User: The target is an SRPBCC family protein from Actinomycetota: MARTMTGHVSASRVIDASADEVFHIVTDIARLAEWNRAITAVIERPDRITVGDRWTVEMSALGQRWHSRSEVEVLDPVGRCFAYRSATDDGNPSYALWTWVVADHAAGALVTVACELHPATFWRRALLVRIRSFQLARRELVESLVALDARAQRSAPAR

The starting design is a 63-residue minibinder: MSKALKAILKILEESGIEIDKNATFTFHFDDDGDIYIYIFDDDDDDYDLYKVTADGEIERLRR

Structure prediction before any mutation:
Amino acid sequence: MARTMTGHVSASRVIDASADEVFHIVTDIARLAEWNRAITAVIERPDRITVGDRWTVEMSALGQRWHSRSEVEVLDPVGRCFAYRSATDDGNPSYALWTWVVADHAAGALVTVACELHPATFWRRALLVRIRSFQLARRELVESLVALDARAQRSAPAR
Amino acid sequence: MSKALKAILKILEESGIEIDKNATFTFHFDDDGDIYIYIFDDDDDDYDLYKVTADGEIERLRR
């Protein structure tokens, strides 16, 4: 009996900004496209997010564009954890679990993002998960964390 | 994630690499229990690559 296998990728970076400021940027759904390199537009979102709220973005990766619908699973501003489940809005049962954690660090904040890919079929597991995981680890997450850092610097008070 | 943190600490200790605030670490966990660790430096267009095997051995795959 075959088990569903997941793709698991994470990335970490120390950012020279407070952990609260970085967490605020990460959870500000309306402005995701300003820094997240995989998101080209925010299509639909609530005014404020709470657990169970949903939003839709246009994604661009691997020469493809698609709509990704996400639902908040964890929003913990004390622990600075933001987690959500994402899927395409075309009836495909495959999904991704995204987790952001922002911790205090002596040099500012330590940001960690993790993505678990849950393919619905063997074909998706054997090919698309591997390709997507590779692109996440080598390109997307790096570019997004560097861009998040730059976004946080624009918000820092002038000295 | 715990295994990845241990591998990073071991890599830093054995290689003498210091964590730079201008660096990004990525981790790819494969189906066989191996972990691929990429270290990207903002100032360069290249990266270091390490593999941590399921039994905990560290192999430098690039640089």
């Amino acid at each position: 009996m075959a088990r569903t296998m997941t793709g698991h990728v994470s990335a970490s970076r120390v950012i020279d900004a407070s952990a609260d400021e970085v967490f605020h940027i990460v959870t500000d759904i309306a402005r995701l496209a300003e820094w997240n390199r995989a998101i080209t537009a925010v299509i639909e979102r609530p005014d404020r997010i709470t657990v169970g709220d949903r939003w839709t973005v246009e994604m661009s990766a691997l020469g493809q564009r698609w709509h990704s619908r996400s639902e908040v699973e964890v929003l913990d501003p004390v622990g600075r954890c933001f987690a959500y489940r994402s899927a395409t809005d075309d009836g495909n049962p495959s999904y991704a679990l995204w987790t952001w954690v922002v911790a205090d660090h002596a040099a500012g904040a330590l940001v960690t993002v993790a993505c678990e890919l849950h393919p619905a079929t063997f074909w998706r597991r054997a090919l698309l998960v591997r390709i997507r995981s590779f692109q996440l680890a080598r390109r997307e997450l790096v570019e997004s964390l560097v861009a998040l850092d730059a976004r946080a610097q624009r918000s820092a008070p002038a000295r | 994630m715990s295994k990845a943190l241990k591998a990073i600490l071991k890599i830093l200790e054995e290689s003498g690499i210091e964590i730079d605030k201008n660096a990004t670490f990525t981790f790819h966990f494969d189906d066989d229990g191996d972990i691929y660790i990429y270290i990207f430096d903002d100032d360069d267009d290249d990266y270091d690559l390490y593999k941590v095997t399921a039994d905990g051995e560290i192999e430098r795959l690039r640089r």

Where do they meet?

Expert: The binder's first strand pairs with the target's strand from His8 to Ser12, and its sheet faces the target's helix around Ala137, Arg138 and Val142. All structures and outcomes here are computed, not measured.

User: Binder Asp30, in that first strand, has no steady target contact. True or false: mutating Asp30 to Gln changes binding very little.

Expert: False; predicted binding improves, and this variant becomes the incumbent. Gln30 makes no steady contact either. Binder His28 replaces Tyr38 against target Ala137, but the contacts don't clearly explain the gain.

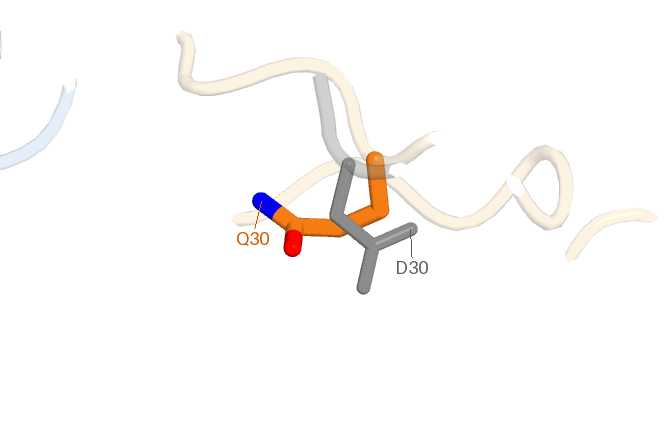
Asp30 to Gln, with the old side chain gray and the new orange; target residues, blue in these close-ups, are too distant to appear. In every panel, a dashed line is a polar contact in that particular model; some don't hold up in repeat predictions, and the text doesn't count them.

User: Binder Ala23 grazes target Ser12 and Arg13, while Phe40, in the second strand, rests on target Arg138 and Val142. Would Ala23 to Phe with Phe40 to Asn mature affinity?

Expert: No, predicted affinity erodes sharply, and no reliable pose emerges. Small, polar Asn probably cannot cover the helix as the ring does, though the mutations are not separated.

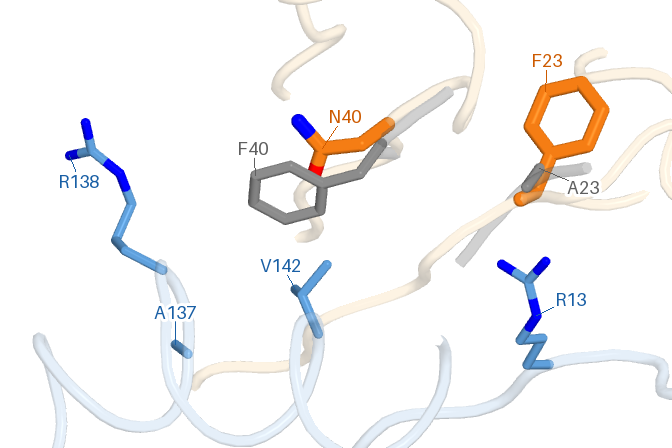
Ala23 to Phe and Phe40 to Asn, overlaid near target Arg13, Arg138 and Val142.

User: Binder Thr26 touches target Ala11 and Ala137, hydrogen-bonding to the latter's backbone. Binder Phe29 pairs with and leans on target His8. Will the target be bound less tightly after Thr26 to Asn with Phe29 to Asn?

Expert: Yes, far less tightly in the prediction, with no dependable pose. Both mutations remove nonpolar surface from the pairing strand, so either could be responsible.

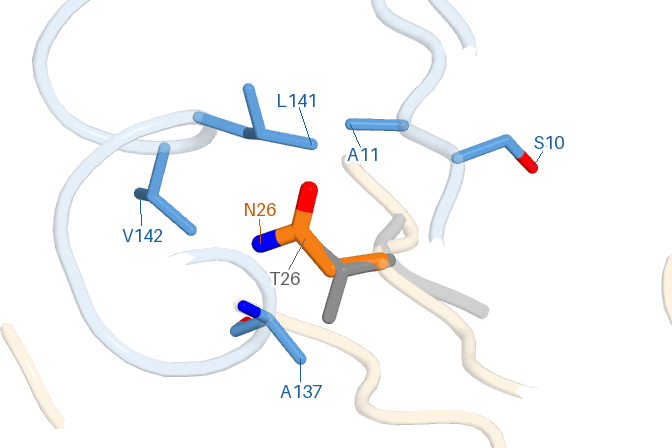
Thr26 to Asn, overlaid near target Ala11 and Ala137.

User: Binder Phe27 pairs with target Ser10 through its backbone. True or false: Phe27 to Leu makes little difference.

Expert: True, as modelled. Leu keeps the backbone bond, which apparently needs no ring.

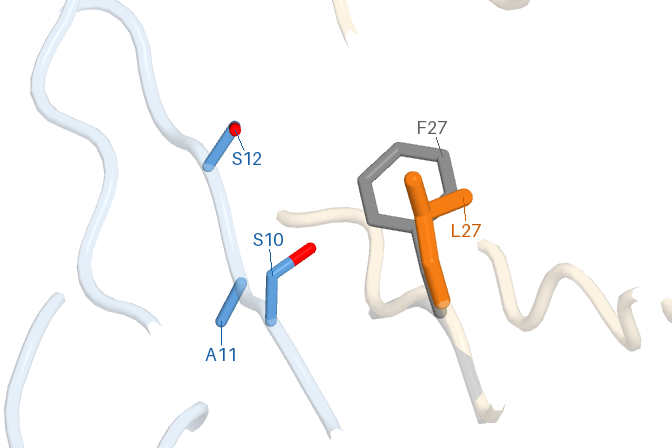
Phe27 to Leu beside target Ser10, Ala11 and Ser12.

User: Binder Asn22, in the loop before that strand, has no steady contact. Is Asn22 to Asp affinity-maturing?

Expert: No, predicted affinity stays flat. Asp only brushes target Arg13, forming no salt bridge.

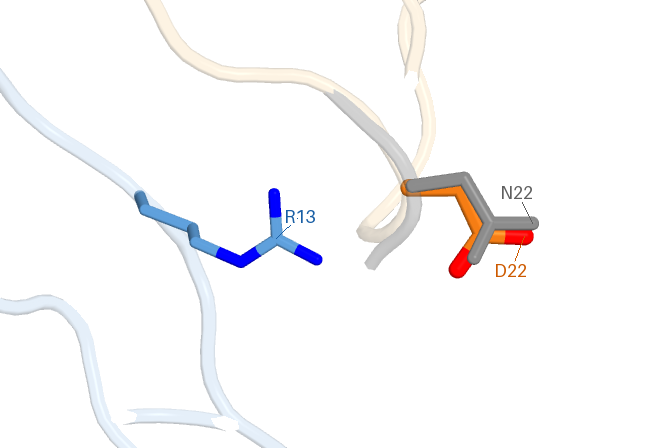
Asn22 to Asp near target Arg13.

User: Binder Lys51, in the third strand, also lacks steady contact. Does Asn22 to Gly with Lys51 to Leu loosen binding?

Expert: No, the predicted hold is about equal. Gly skims target Arg13, and Leu engages nothing. Binder Lys21 loses its salt bridge to target Asp16, suggesting that bridge is dispensable.

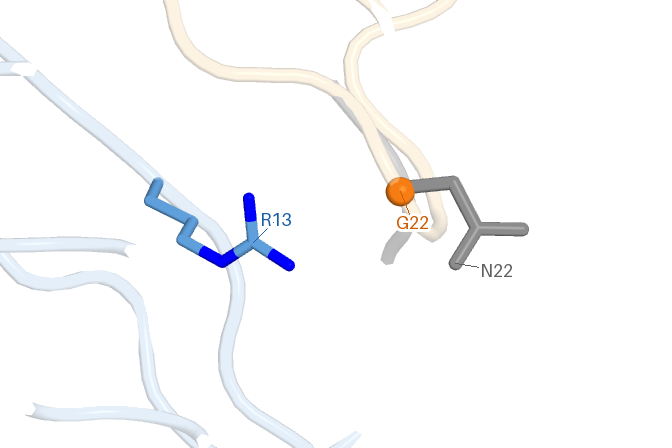
Asn22 to Gly near target Arg13.

User: Binder Asp31, in the loop after the first strand, touches and hydrogen-bonds to target Thr4. True or false: Asp31 to Val changes little.

Expert: False; predicted binding deteriorates greatly, and the pose becomes uncertain. Branched, nonpolar Val may suit this loop poorly, but the contacts don't establish why.

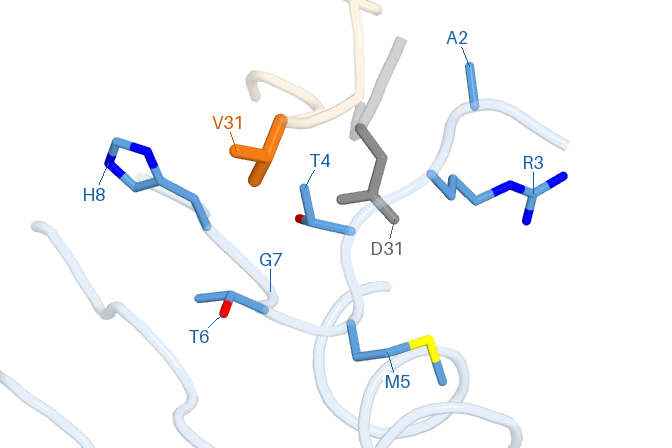
Asp31 to Val, overlaid near target Thr4, Met5 and Thr6.

User: Binder Leu9, in the helix, has no steady contact, and Phe25 pairs with target Ser12. Would Leu9 to Ile with Phe25 to Tyr mature affinity?

Expert: No, computed affinity is essentially level. Ile makes no steady contact and Tyr preserves the backbone pairing, as befits conservative swaps.

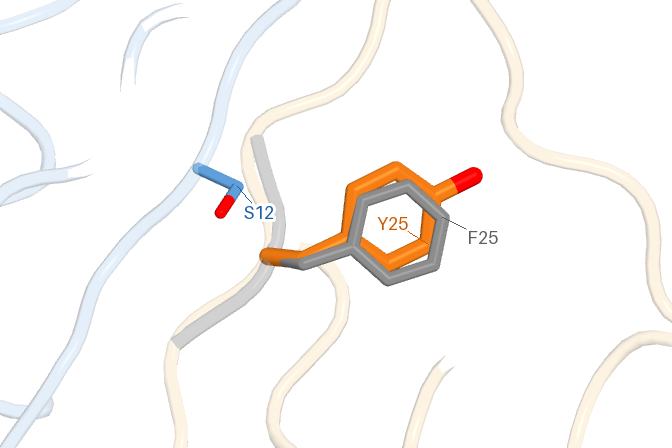
Phe25 to Tyr beside target Ser12.

User: Binder loop residue Lys21 touches target Val14, Asp16 and Ala107, with a backbone bond to Arg13 and that bridge to Asp16. Its neighbor Asn22 has no steady contact. Is binding weaker after Lys21 to Gly with Asn22 to Val?

Expert: Yes, predicted binding is much weaker, with no trustworthy pose. Since the bridge seems expendable, lost lysine packing or an altered loop shape is likelier, and either mutation may contribute.

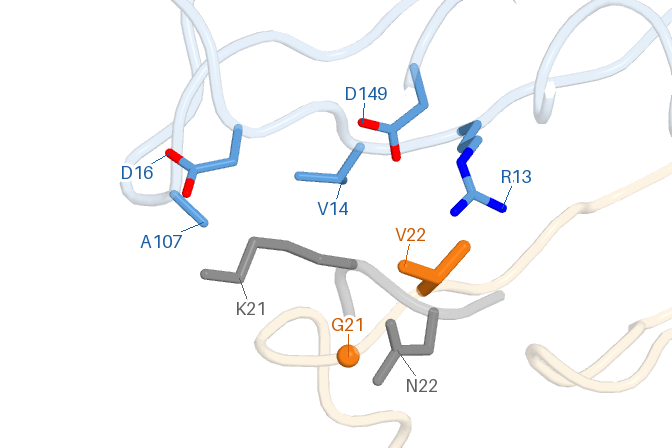
Lys21 to Gly and Asn22 to Val, overlaid near target Arg13, Val14 and Asp16.

User: Binder Thr26 sits against target Ala11 and Ala137, while loop residue Asp32 has no steady contact. True or false: Thr26 to Trp with Asp32 to Tyr matters little.

Expert: False; modelled binding deteriorates badly, leaving no convincing pose. Trp is probably too bulky for the space between strand and helix, although Tyr32 could share the blame.

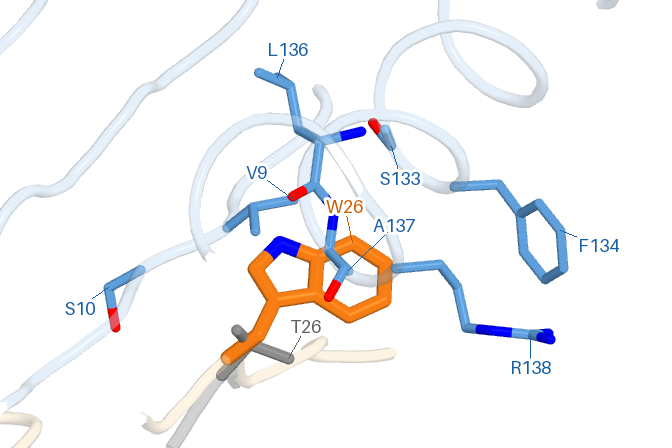
Thr26 to Trp, overlaid near target Val9, Ser133 and Ala137.

User: Take Thr26 again, along with binder Ala23, which grazes target Ser12 and Arg13. Would Ala23 to Phe with Thr26 to Val mature affinity?

Expert: No, expected affinity stays flat. Val, shaped like Thr, fits against both alanines without the hydrogen bond, so shape seems to matter most. Phe23 remains peripheral, and its tolerance here points to Phe40 to Asn as the earlier culprit.

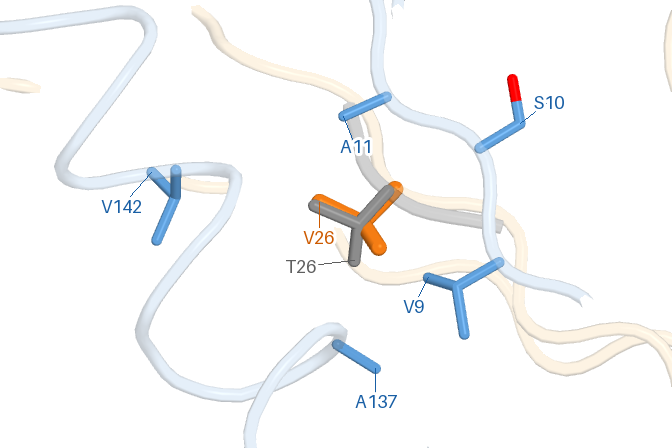
Thr26 to Val beside target Ala11 and Ala137.

User: Binder Phe27 pairs with target Ser10, and Asp31 bonds to target Thr4. Will Phe27 to Tyr with Asp31 to Glu weaken the hold?

Expert: No, it is predicted to be about as tight. Tyr keeps the pairing, lies against target Ser10 and Ala11, and hydrogen-bonds to Ser12. Glu gives up Thr4 and just brushes Met5 and Thr6. Gains and losses may cancel, or both may be minor.

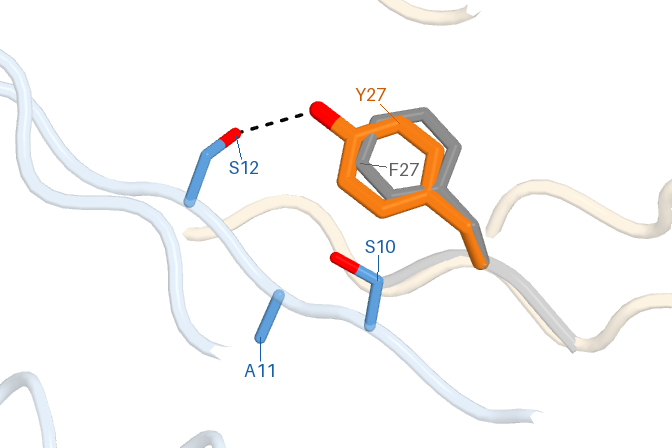
Phe27 to Tyr beside target Ser10, Ala11 and Ser12.

User: Binder Phe29 leans on target His8, and loop residue Asp42 forms a salt bridge with target Arg13. True or false: Phe29 to Ala with Asp42 to Arg changes little.

Expert: False; predicted binding deteriorates. Ala keeps the backbone bond but loses the packing, and Arg42 makes no steady contact. Binder Arg62 also comes near target Arg138, a like charge. Any of these could cost affinity.

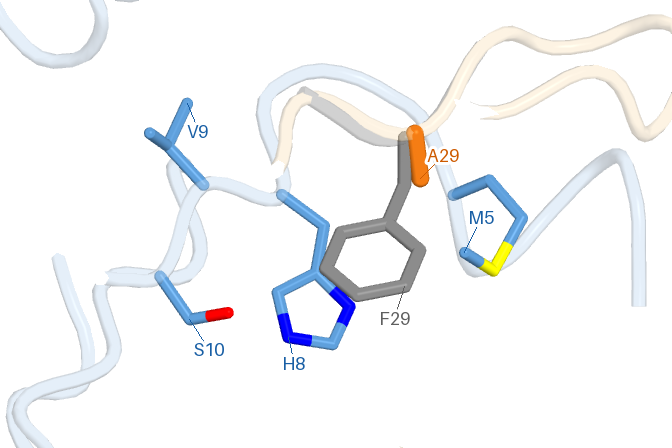
Phe29 to Ala beside target Met5 and His8.

User: Binder Ala23 lies just within reach of target Ser12 and Arg13. Is Ala23 to Glu affinity-maturing?

Expert: No, predicted affinity hardly moves. Glu stays at the fringe without bridging to Arg13; a nearby opposite charge is apparently not enough.

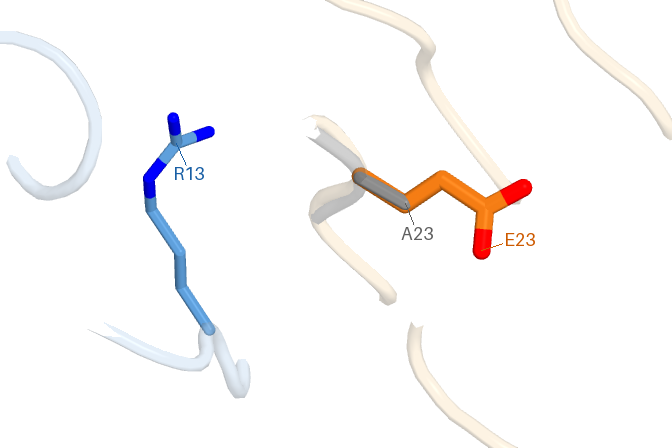
Ala23 to Glu near target Arg13.

User: Binder Phe29 meets target His8 with both ring and backbone. Is the target held less tightly after Phe29 to Ser alone?

Expert: Yes, far less tightly, by prediction. The backbone bond survives but the packing goes, suggesting that the ring itself matters. That fits both earlier variants at this position.

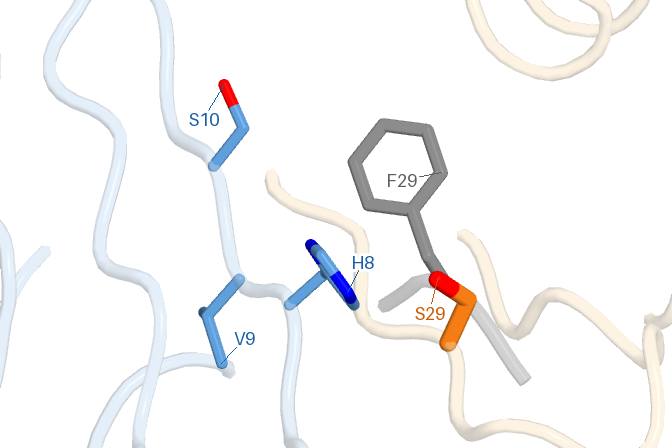
Phe29 to Ser beside target His8, Val9 and Ser10.

User: True or false: Phe27 to Ile, where the binder's backbone pairs with target Ser10, changes little.

Expert: True, in the model. The pairing persists, as with Leu and Tyr, so various large side chains seem to serve.

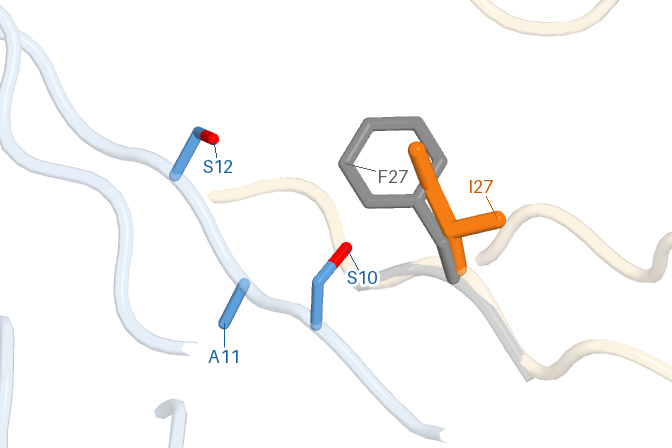
Phe27 to Ile beside target Ser10, Ala11 and Ser12.

User: Would Asp31 to Pro, at the binder's hydrogen bond to target Thr4, mature affinity?

Expert: No, predicted affinity stays flat. Pro only skims target Arg3 and Thr4. The bond therefore looks optional, and the trouble with Val may lie in loop conformation.

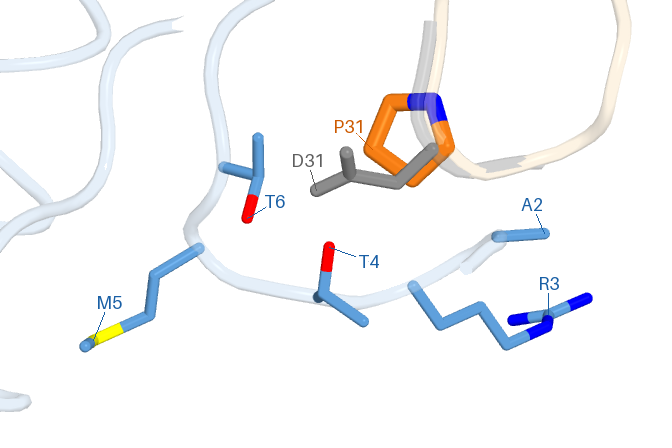
Asp31 to Pro near target Arg3 and Thr4.

User: Binder Ile8, in the helix, and Ile17, in a loop, make no steady target contact. Will Ile8 to Thr with Ile17 to Leu loosen binding?

Expert: No, predicted binding is far tighter, and this variant becomes the incumbent. Thr8 hydrogen-bonds to target Ser10 and nestles against it and Thr112, while Leu17 makes no steady contact. Binder Ser2 and Lys3 gain hydrogen bonds to target Glu116, and Ala4 meets target His8, although binder His28 leaves Val9 and Tyr47 loses its bond to Arg138. A small hydroxyl side chain plausibly lets the helix settle onto this polar patch of sheet, but neither mutation is tested alone.

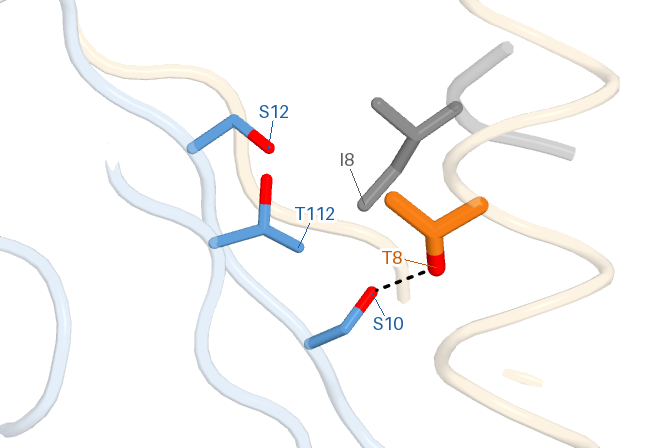
Ile8 to Thr, with the old binder overlaid on the new pose, beside target Ser10, Ser12 and Thr112.

User: Binder His28 now hydrogen-bonds to target Ser133 and touches it, Phe134 and Ala137. True or false: His28 to Leu changes little.

Expert: True, as predicted. Leu still covers Ser133 and Ala137, which may suffice. Its hydrogen bond and Phe134 contact go, as do the binder's bonds to Glu116, without evident cost.

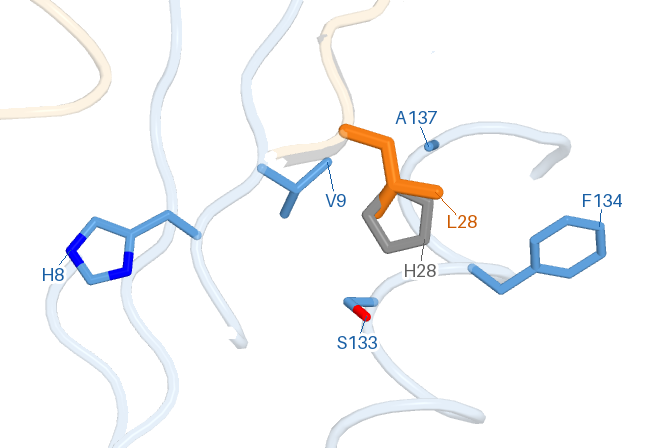
His28 to Leu near target Ser133, Phe134 and Ala137.

User: Which design is best overall?

Expert: The incumbent carrying Asp30 to Gln, Ile8 to Thr and Ile17 to Leu has a confidently modelled interface and far better predicted binding than the start: MSKALKATLKILEESGLEIDKNATFTFHFQDDGDIYIYIFDDDDDDYDLYKVTADGEIERLRR

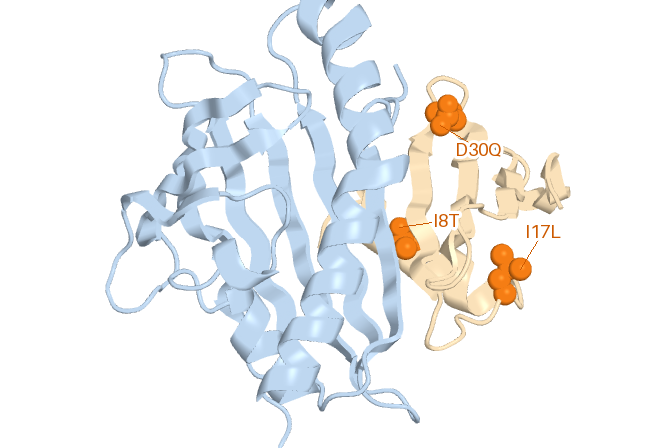
The final complex, target pale blue and binder pale orange, with mutated side chains as orange spheres.

User: What does this target want from a binder?

Expert: The predictions favor a strand pairing with target His8, Ser10 and Ser12, plus a helix resting on the sheet around Thr112. On the binder, they favor Phe29 against target His8, compact Thr or Val at 26, and probably Phe40 over target Arg138 and Val142. Thr8 with Leu17, and Gln30, are worth keeping, as perhaps are Lys21 and Asp42. Positions 22, 23, 25, 27 and 28 allow some variety.

They disfavor small side chains at 29 and Val at 31 and, on evidence from paired mutations only, Asn or Trp at 26, Asn at 40, and Gly21 with Val22.